# Replacement effects in an antibody Fv against GTP pyrophosphokinase

Target, GTP pyrophosphokinase (possibly one domain of it): MTQNKVELAEKLSKESHQGQKYGPHDYFDYHIKGVVNSLIEHQFSEIYIITALLHDSVEDTPLTLDKIESIFGKEVRDAVDALTKRETETREEYLIRCSLNPIARVVKLHDAAFNAHNSHKENNQSRVDYYLQTMLAVSTAQDRLG

Starting design, VH then VL, each chain numbered sequentially as shown: VH: QVQLQQSRAELARPGASVKMSCKASGYTFTSYDIQWVKQRPGQALEWIGYIIPKNGRTKNNQKFKDKATLTADKSSSTAYMQLSSLTSDDSAVYYCARYDGYLDYWGQGTTLTVSS VL: DIVLTQSPAILSVTPGDSVSLSCRASQSIGKILHWYQQRSHESPRLLITYASRLQSGIPSRFSGNGSGTDFTLNINSVETEDFGMYFCQQHLFYPITFGGGTKLEIK

Co-folded model of the target and the binder:
């Protein structure tokens, strides 16, 4: 019997990020769950939550898009793909591609907001500015497409 | 033309250590992780662990936590496995394999014989 | 750990026969099951991914099906090159686990 998809994504994400750190914090417990909690607080539906749980997993761990698709379907797979940087992309190209997926766009905004807040708590203004610029780029990317 | 070329067979005594290698060619080494698998004669395959060459992170099967140490050298496109405190139970063929959600390309195996 | 149980342990057949090899998982793994062939004195070779997706370069006489806990590898009209060991493997969760294998041998 298949468990709740959110619980399954949570288990996969925690397993994949085991041992990974976000500064002094556990990556899953602090960063991943922080982004997820922000989405929950803004009442985003299950597909956004699952995507956020998995949004760094392909980039940082052995978890693959094919496995994500097999478990969660193409829509989640495509959103996670949009959130996964490619080595051949500039930052601008990546943020435009990310913004074109409606789920990835929202998750990226919440991810950048989390990182900006954390950078503010660490009194690192240049990183705060970096993440605010990320949010602006994602929010305005469609205005720049012809 | 993806190839994983493993180091030669090893003969070792109990208590010793051995380090075997897995040299990758025909693909971008840092784009895929390397999984290590043990097979005793006529037996099932047993997963040892992985290494992500891009960032050096590893994960071991709990059964091999104190047995196997996994490393990688990006400049030579080579993954390594060191087995320590050898016993006769460590006598097996050891494979490295490229991981893409499954094990799509395998090395030829390195045979380790541990004998008194 | 997720245990994979393969049956039968040995399957003796004549070339031209069609066979089915079973793999059962100790808990549901969806379709996250892969099949490998290992000929004598060779390393494993990937055949099937995600229960049913045929790997490039593998003959179409091989096929797979199943979902959840029960999986089958089918070989239609066994050829002499098909004799050897067959393993199933799951990776829903770590550790990665393999089945005990089915030996396909000539009668």
């Amino acid at each position: 019997m298949t468990q709740n998809k959110v619980e399954l994504a949570e288990k996969l994400s925690k397993e994949s990020h085991q041992g990974q750190k976000y500064g002094p914090h556990d990556y899953f417990d602090y960063h991943i769950k922080g982004v997820v909690n922000s989405l929950i607080e803004h009442q985003f539906s299950e597909i956004y939550i699952i995507t956020a749980l998995l949004h760094d997993s392909v980039e940082d761990t052995p978890l693959t898009l094919d496995k994500i698709e097999s478990i969660f379907g193409k829509e989640v797979r495509d959103a996670v793909d949009a959130l996964t940087k490619r080595e051949t992309e500039t930052r601008e190209e990546y943020l435009i591609r990310c913004s074109l997926n409606p789920i990835a766009r929202v998750v990226k905004l919440h991810d950048a907001a989390f990182n900006a807040h954390n950078s503010h708590k660490e009194n690192n203004q240049s990183r705060v500015d970096y993440y605010l610029q990320t949010m602006l780029a994602v929010s305005t990317a469609q205005d720049r497409l012809g | 033309q993806v190839q994983l070329q493993q180091s030669r067979a090893e003969l070792a005594r109990p208590g010793a250590s051995v380090k075997m290698s897995c040299k990758a060619s025909g693909y971008t080494f840092t784009s895929y992780d390397i999984q290590w698998v043990k097979q005793r004669p006529g037996q099932a395959l047993e997963w040892i662990g992985y290494i992500i060459p891009k960032n050096g992170r590893t994960k071991n099967n709990q059964k091999f936590k104190d047995k196997a140490t996994l490393t990688a050298d990006k400049s030579s496109s080579t993954a390594y496995m060191q087995l320590s405190s050898l016993t006769s139970d460590d006598s097996a063929v050891y494979y490295c394999a490229r991981y893409d959600g499954y094990l799509d390309y395998w090395g030829q195996g390195t045979t380790l014989t541990v004998s008194s | 750990d997720i245990v994979l149980t393969q049956s039968p342990a040995i399957l003796s057949v004549t070339p031209g026969d069609s066979v089915s090899l079973s793999c059962r998982a100790s808990q549901s793994i969806g379709k996250i099951l892969h099949w490998y062939q290992q000929r004598s004195h060779e390393s494993p070779r990937l055949l099937i991914t995600y229960a049913s997706r045929l790997q490039s370069g593998i003959p179409s006489r091989f096929s797979g099906n199943g979902s959840g806990t029960d999986f089958t590898l089918n070989i239609n009209s066994v050829e002499t090159e098909d004799f050897g060991m067959y393993f199933c493997q799951q990776h829903l969760f770590y550790p990665i686990t393999f089945g005990g294998g089915t030996k396909l041998e000539i009668k």

The structures and binding effects described here all come from computation, not from experiment.

## VL Y94L

The first variant carries the VL replacement Y94L and is computed to be strongly unfavorable against the baseline, here the starting design. Y94 lies in CDR-L3, where its backbone hydrogen-bonds to target E15 and its side chain packs against the same residue. With leucine, the model settles on no reliable arrangement, so the new side chain's contacts cannot be read. Leucine lacks tyrosine's ring and hydroxyl, but the prediction does not show whether either loss is responsible. The baseline keeps Y94.

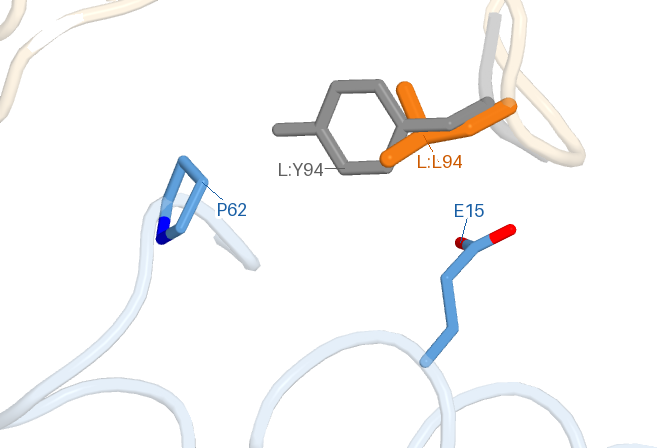
Close-up of VL Y94L with target residues E15 and P62; the old side chain is gray, the new one orange and the target blue. Here and below, any dashes link polar atoms that lie close in one sampled model; the text goes by what most predictions agree on, which may be fewer bonds.

## VH D33V

Replacing D33 of VH with valine is expected to enhance affinity, and D33V is carried forward into the baseline. The position is in CDR-H1, facing target P62, and both side chains pack there. A likely reason is polarity: valine offers a nonpolar surface to proline, whereas aspartate brings a charge that proline cannot pair with. Nearby, the R57 side chain of VH gains a hydrogen bond to the backbone of target S16 but gives up its packing on Q20.

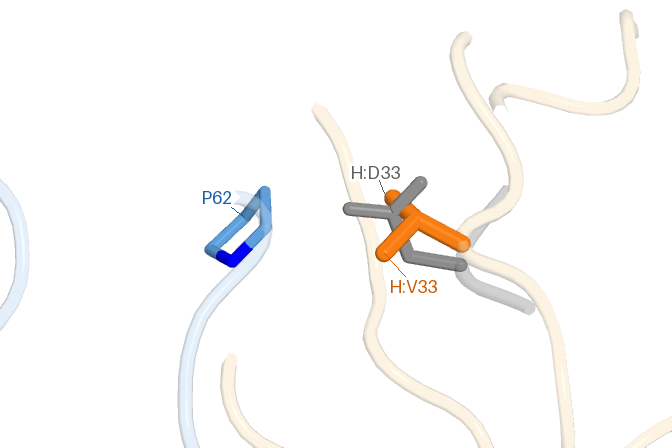
Close-up of VH D33V with target residue P62.

## VH Y50A and R57A with VL Y50T and L92V

This variant combines four replacements, Y50A and R57A in VH with Y50T and L92V in VL, and is computed to be strongly unfavorable. The baseline is unchanged.

In the baseline, VH Y50 (CDR-H2) packs on target P62, and the side chain of VH R57 (CDR-H2) hydrogen-bonds to the backbones of S16, Q18 and D60. VL Y50, in CDR-L2, packs across D66, K67 and S70 and hydrogen-bonds through its side chain to the K67 backbone. VL L92, in CDR-L3, contributes a backbone hydrogen bond to K67. None of the four new residues has a dependable predicted pose. Removing two aromatic rings and a positive charge together plausibly strips away too much contact, but the share of each replacement is unknown.

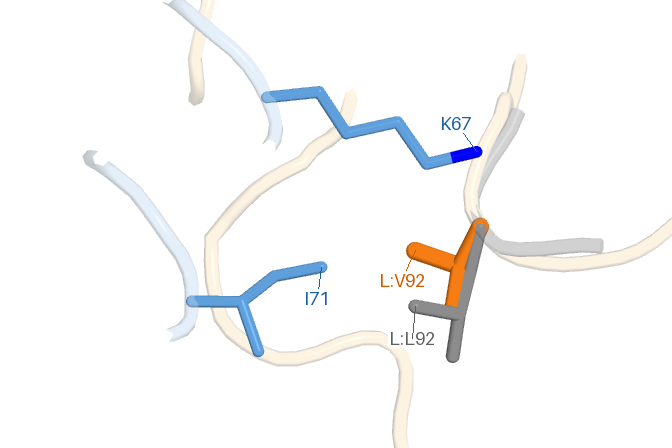
Close-up of VL L92V, laid onto the earlier design's pose, with target residues K67 and I71.

## VL I32V

For VL I32V, the computed effect on binding is close to neutral, and the baseline retains isoleucine. I32 sits in CDR-L1 and makes only light contact with target K67, S70 and I71; V32 packs on I71. The two side chains are both nonpolar and differ little in size, which probably explains the small effect.

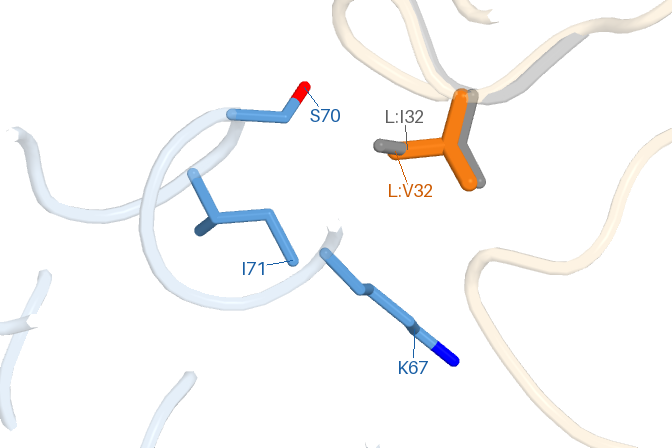
Close-up of VL I32V with target residues K67, S70 and I71.

## VH D100H

With D100 of VH replaced by histidine, expected affinity is essentially unchanged, so aspartate stays. This CDR-H3 residue only grazes target T64, while H100 packs on it. VH K54 also gains a salt bridge with target D60. These additions do not translate into a better prediction, and the contacts do not explain why.

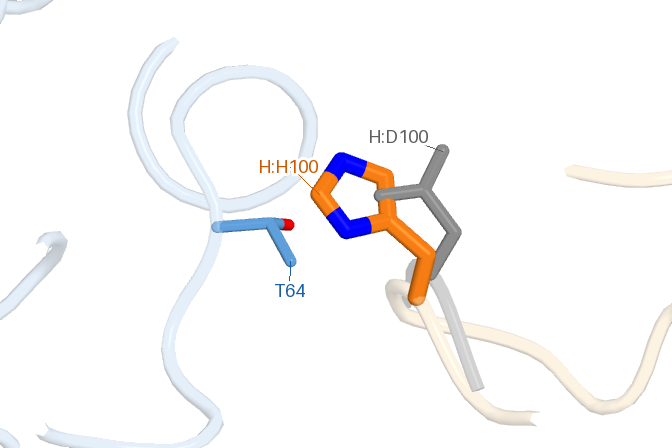
Close-up of VH D100H with target residue T64.

## VH Y99S with VL I29V, H91D and F93L

Taken together, VH Y99S and VL I29V, H91D and F93L are computed to be nearly neutral. None of the four is carried forward from this variant.

Y99 (CDR-H3) packs on target P62, but S99 has no steady contact. The light touch of I29 (CDR-L1) on M1 also disappears with valine. In CDR-L3, F93 packs on L8, K11, L12 and E15, whereas L93 only brushes L8 and L12. The backbone hydrogen bond from VL position 91 to K67 survives the change to aspartate, but the one from VL Y94 to E15 is lost.

Elsewhere, VH K54 exchanges a side-chain hydrogen bond to the E59 backbone for salt bridges with D60 and E87, and the VH N55 side chain hydrogen-bonds to the D60 backbone. These polar gains may offset the lost packing, though the combination hides what each replacement does.

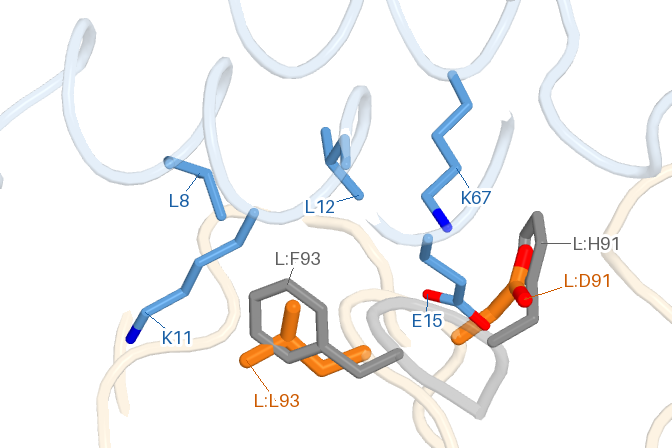
Close-up of VL F93L and H91D with target residues L8, K11, L12, E15 and K67.

## VL H91D

Tested alone, VL H91D is computed to be favorable, and D91 joins the baseline. The residue is in CDR-L3, and its backbone hydrogen bond to target K67 is present before and after. The benefit therefore does not come from a new listed contact. One plausible reason is charge: an acidic side chain near a lysine should be more welcome than histidine, even without a predicted salt bridge.

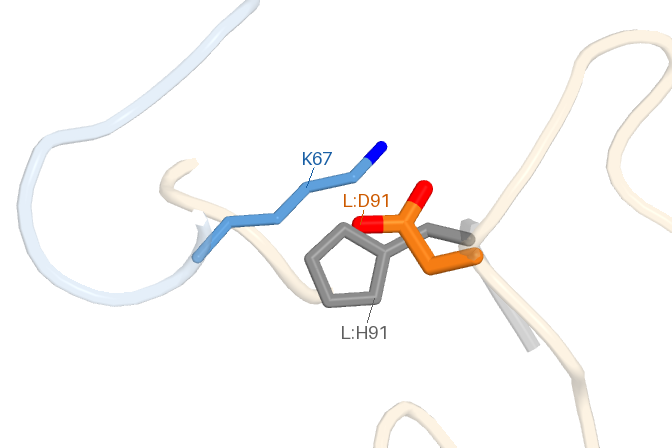
Close-up of VL H91D with target residue K67.

## VH K59Q

The VH replacement K59Q is expected to leave affinity about where it was, and K59 remains in the baseline. In CDR-H2, the lysine side chain hydrogen-bonds to target Q18; glutamine instead hydrogen-bonds to the backbone of E15. One polar contact takes the place of another, which fits the neutral result.

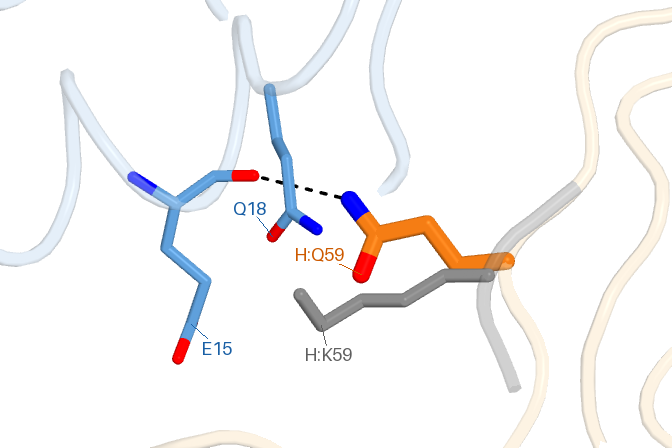
Close-up of VH K59Q with target residues E15 and Q18.

## VH I52K and K59Q with VL Y94L and P95T

A variant with VH I52K and K59Q plus VL Y94L and P95T is expected to enhance affinity, and all four replacements enter the baseline.

The largest direct change is in CDR-H2. I52 packs on target T61 and P62, while the K52 side chain hydrogen-bonds to the backbones of V58, E59 and T61 and packs on D60 and T61. A positive charge plausibly suits this stretch, which contains the acidic E59 and D60. Q59 again hydrogen-bonds to the E15 backbone.

In CDR-L3, L94 keeps both the backbone hydrogen bond and the packing that Y94 makes with E15, here in a confident pose. Position 95 has no steady target contact with either residue. VH R57 now packs on H17 and VL I32 on K67, while three hydrogen bonds are lost: VH K54 to the E59 backbone, VH R57 to the D60 backbone, and the VL L92 backbone to K67.

K59Q alone is nearly neutral, but I52K is not isolated, so the gain belongs to the set.

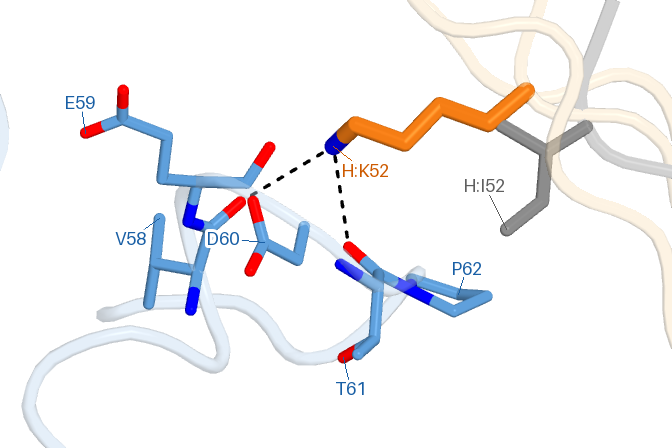
Close-up of VH I52K with target residues V58, E59, D60, T61 and P62.

## VL R53A

Trimming R53 of VL to alanine has little computed effect on binding, and the arginine stays. R53, in CDR-L2, touches target D66 only lightly, and A53 has no steady contact. The VL L92 backbone regains its hydrogen bond to K67. Despite the opposite charges of R53 and D66, so slight a contact probably contributes little.

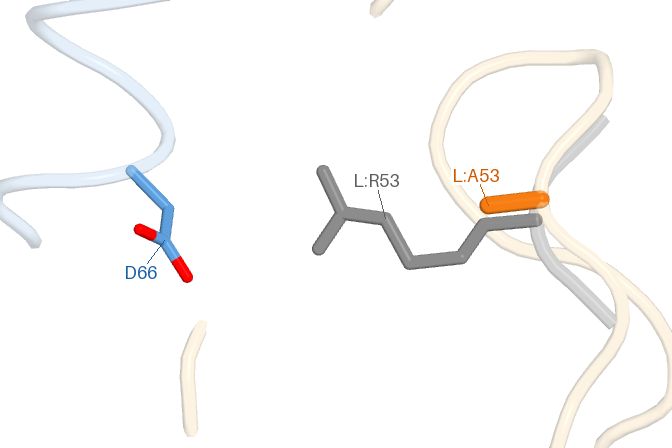
Close-up of VL R53A with target residue D66.

## VL F93W

VL F93W is predicted to bind about as well as the baseline, which keeps phenylalanine. F93 packs on target L8, K11 and L12; W93 packs on K11 and L12. VH T30 gains a hydrogen bond to E87, and VL L94 adds packing on S16 and P62. In exchange, the side-chain hydrogen bonds of VH K52 to the E59 backbone and VH Q59 to the E15 backbone disappear, as does VL L92's packing on I71. Both residues are large and aromatic, which may be why the site accepts either.

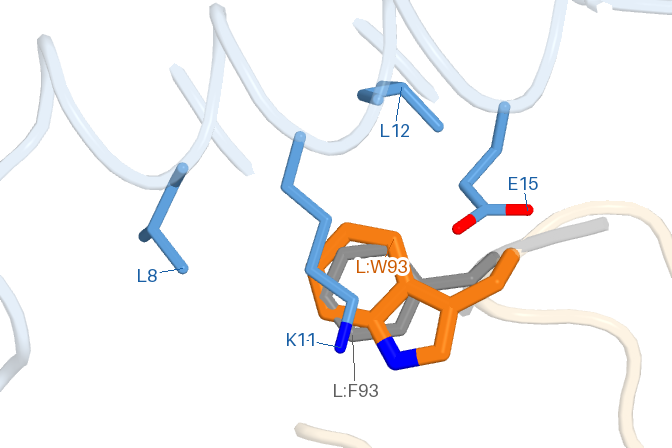
Close-up of VL F93W with target residues L8, K11, L12 and E15.

## VL L92F

Phenylalanine in place of VL L92 is computed to be neither clearly favorable nor unfavorable, and leucine is retained. L92 packs on target I71, and F92 reaches both L8 and I71. VL I32 gains packing on S70, VL L94 gains packing on S16, and the VL F93 backbone hydrogen-bonds to K67. However, L94 loses its backbone hydrogen bond to E15 and its packing there. The wider nonpolar contact may be balanced by these losses.

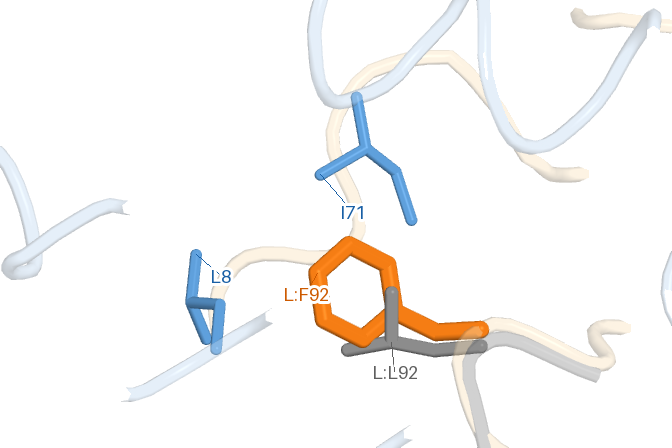
Close-up of VL L92F with target residues L8 and I71.

## VL I32T

The VL replacement I32T is expected to reduce affinity, so I32 stays. Both residues pack on target K67 and I71, yet threonine is more polar and probably suits the nonpolar I71 less well. That reading also fits the near-neutral I32V. Other contacts shift in both directions: VH R57 gains a side-chain hydrogen bond to the E15 backbone and packing on T61 but leaves H17, VH Q59 loses its hydrogen bond to the E15 backbone, and the VL F93 backbone gains one to K67.

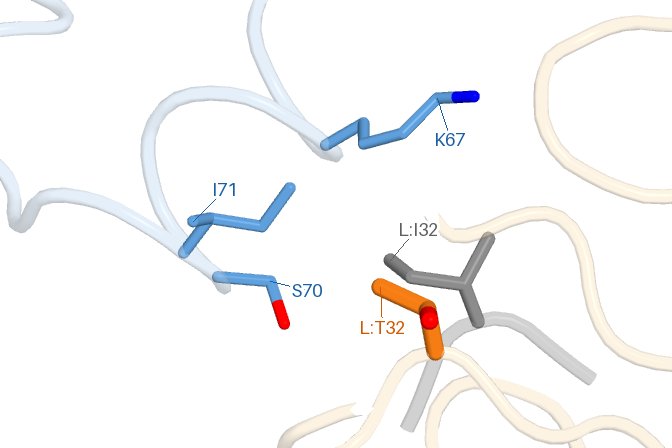
Close-up of VL I32T with target residues K67, S70 and I71.

## VH V33I

Enlarging V33 of VH to isoleucine is computed to be unfavorable, and valine is kept. Both side chains pack on target P62. The difference appears at VH K52, whose side chain loses its hydrogen bonds to the V58 and T61 backbones and its packing on T61. The extra bulk in CDR-H1 may disturb this neighboring network.

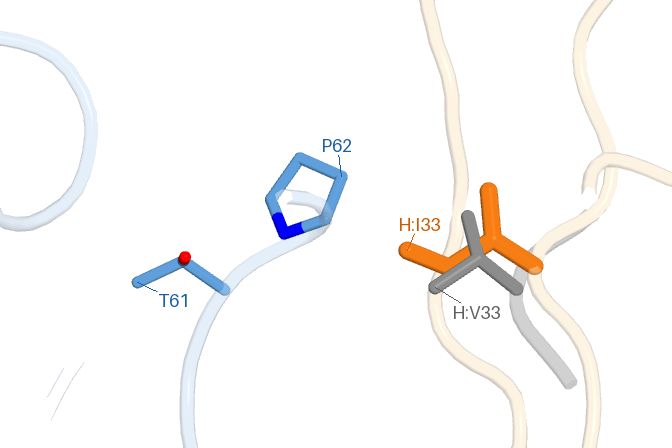
Close-up of VH V33I with target residues T61 and P62.

## VH Y50F, K52R and G101L with VL I32W

The set VH Y50F, K52R and G101L with VL I32W is expected to reduce affinity severely, and none of it is adopted. In the baseline, VH Y50 packs on target P62, K52 supports the V58–T61 stretch, G101 (CDR-H3) lightly touches T64, and VL I32 packs on K67 and I71. The model gives no trustworthy pose for any replacement. Three of the four add bulk, so crowding is a plausible cause, but the set cannot show which change matters.

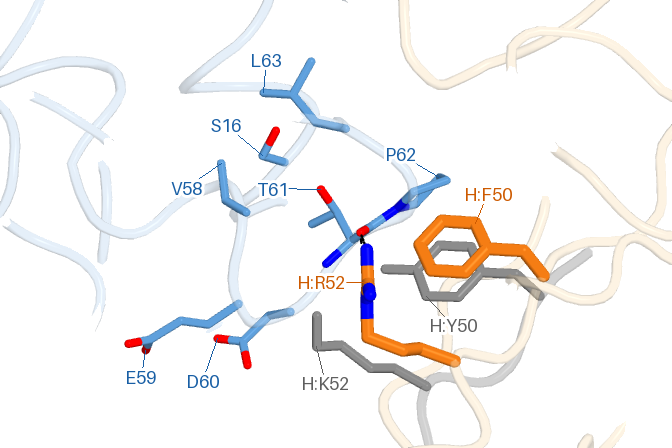
Close-up of VH K52R and Y50F with target residues S16, V58, E59, D60, T61, P62 and L63.

## The resulting design

The best design overall carries D33V, I52K and K59Q in VH and H91D, Y94L and P95T in VL. It is predicted to bind far better than the starting design.

Best design, VH then VL: VH: QVQLQQSRAELARPGASVKMSCKASGYTFTSYVIQWVKQRPGQALEWIGYIKPKNGRTQNNQKFKDKATLTADKSSSTAYMQLSSLTSDDSAVYYCARYDGYLDYWGQGTTLTVSS VL: DIVLTQSPAILSVTPGDSVSLSCRASQSIGKILHWYQQRSHESPRLLITYASRLQSGIPSRFSGNGSGTDFTLNINSVETEDFGMYFCQQDLFLTITFGGGTKLEIK

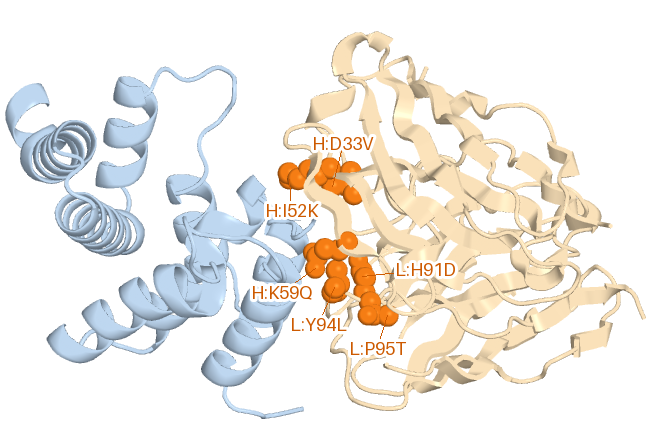
The whole complex, with the target pale blue, the binder pale orange and the side chains that differ from the start shown as orange spheres.

## What this target wants from a binder

The predictions favor a compact nonpolar residue at VH 33, against P62: valine does better than charged aspartate or larger isoleucine. VH Y50 and Y99 pack on the same proline, but their replacements are tested only within sets. At VH 52, lysine suits the backbone and acidic surroundings of V58–T61, though its benefit is not isolated. VH R57 adds side-chain hydrogen bonds to the S16 and Q18 backbones.

On the light chain, position 32 favors a nonpolar side chain of isoleucine or valine size, not threonine. Position 91 favors aspartate near K67. Position 93 accepts phenylalanine or tryptophan against the L8–L12 helix face, and position 92 accepts leucine or phenylalanine near I71. VL Y50 offers broad contact with D66, K67 and S70, but its own importance is unproven.

VH 59 and 100 and VL 53 tolerate the single changes tried. VL 94 depends on context: leucine is strongly unfavorable alone in the starting design, yet belongs to a favorable set later. The predictions advise against a negative charge facing P62, extra bulk at VH 33, a more polar residue at VL 32, and stripping several large contact residues at once.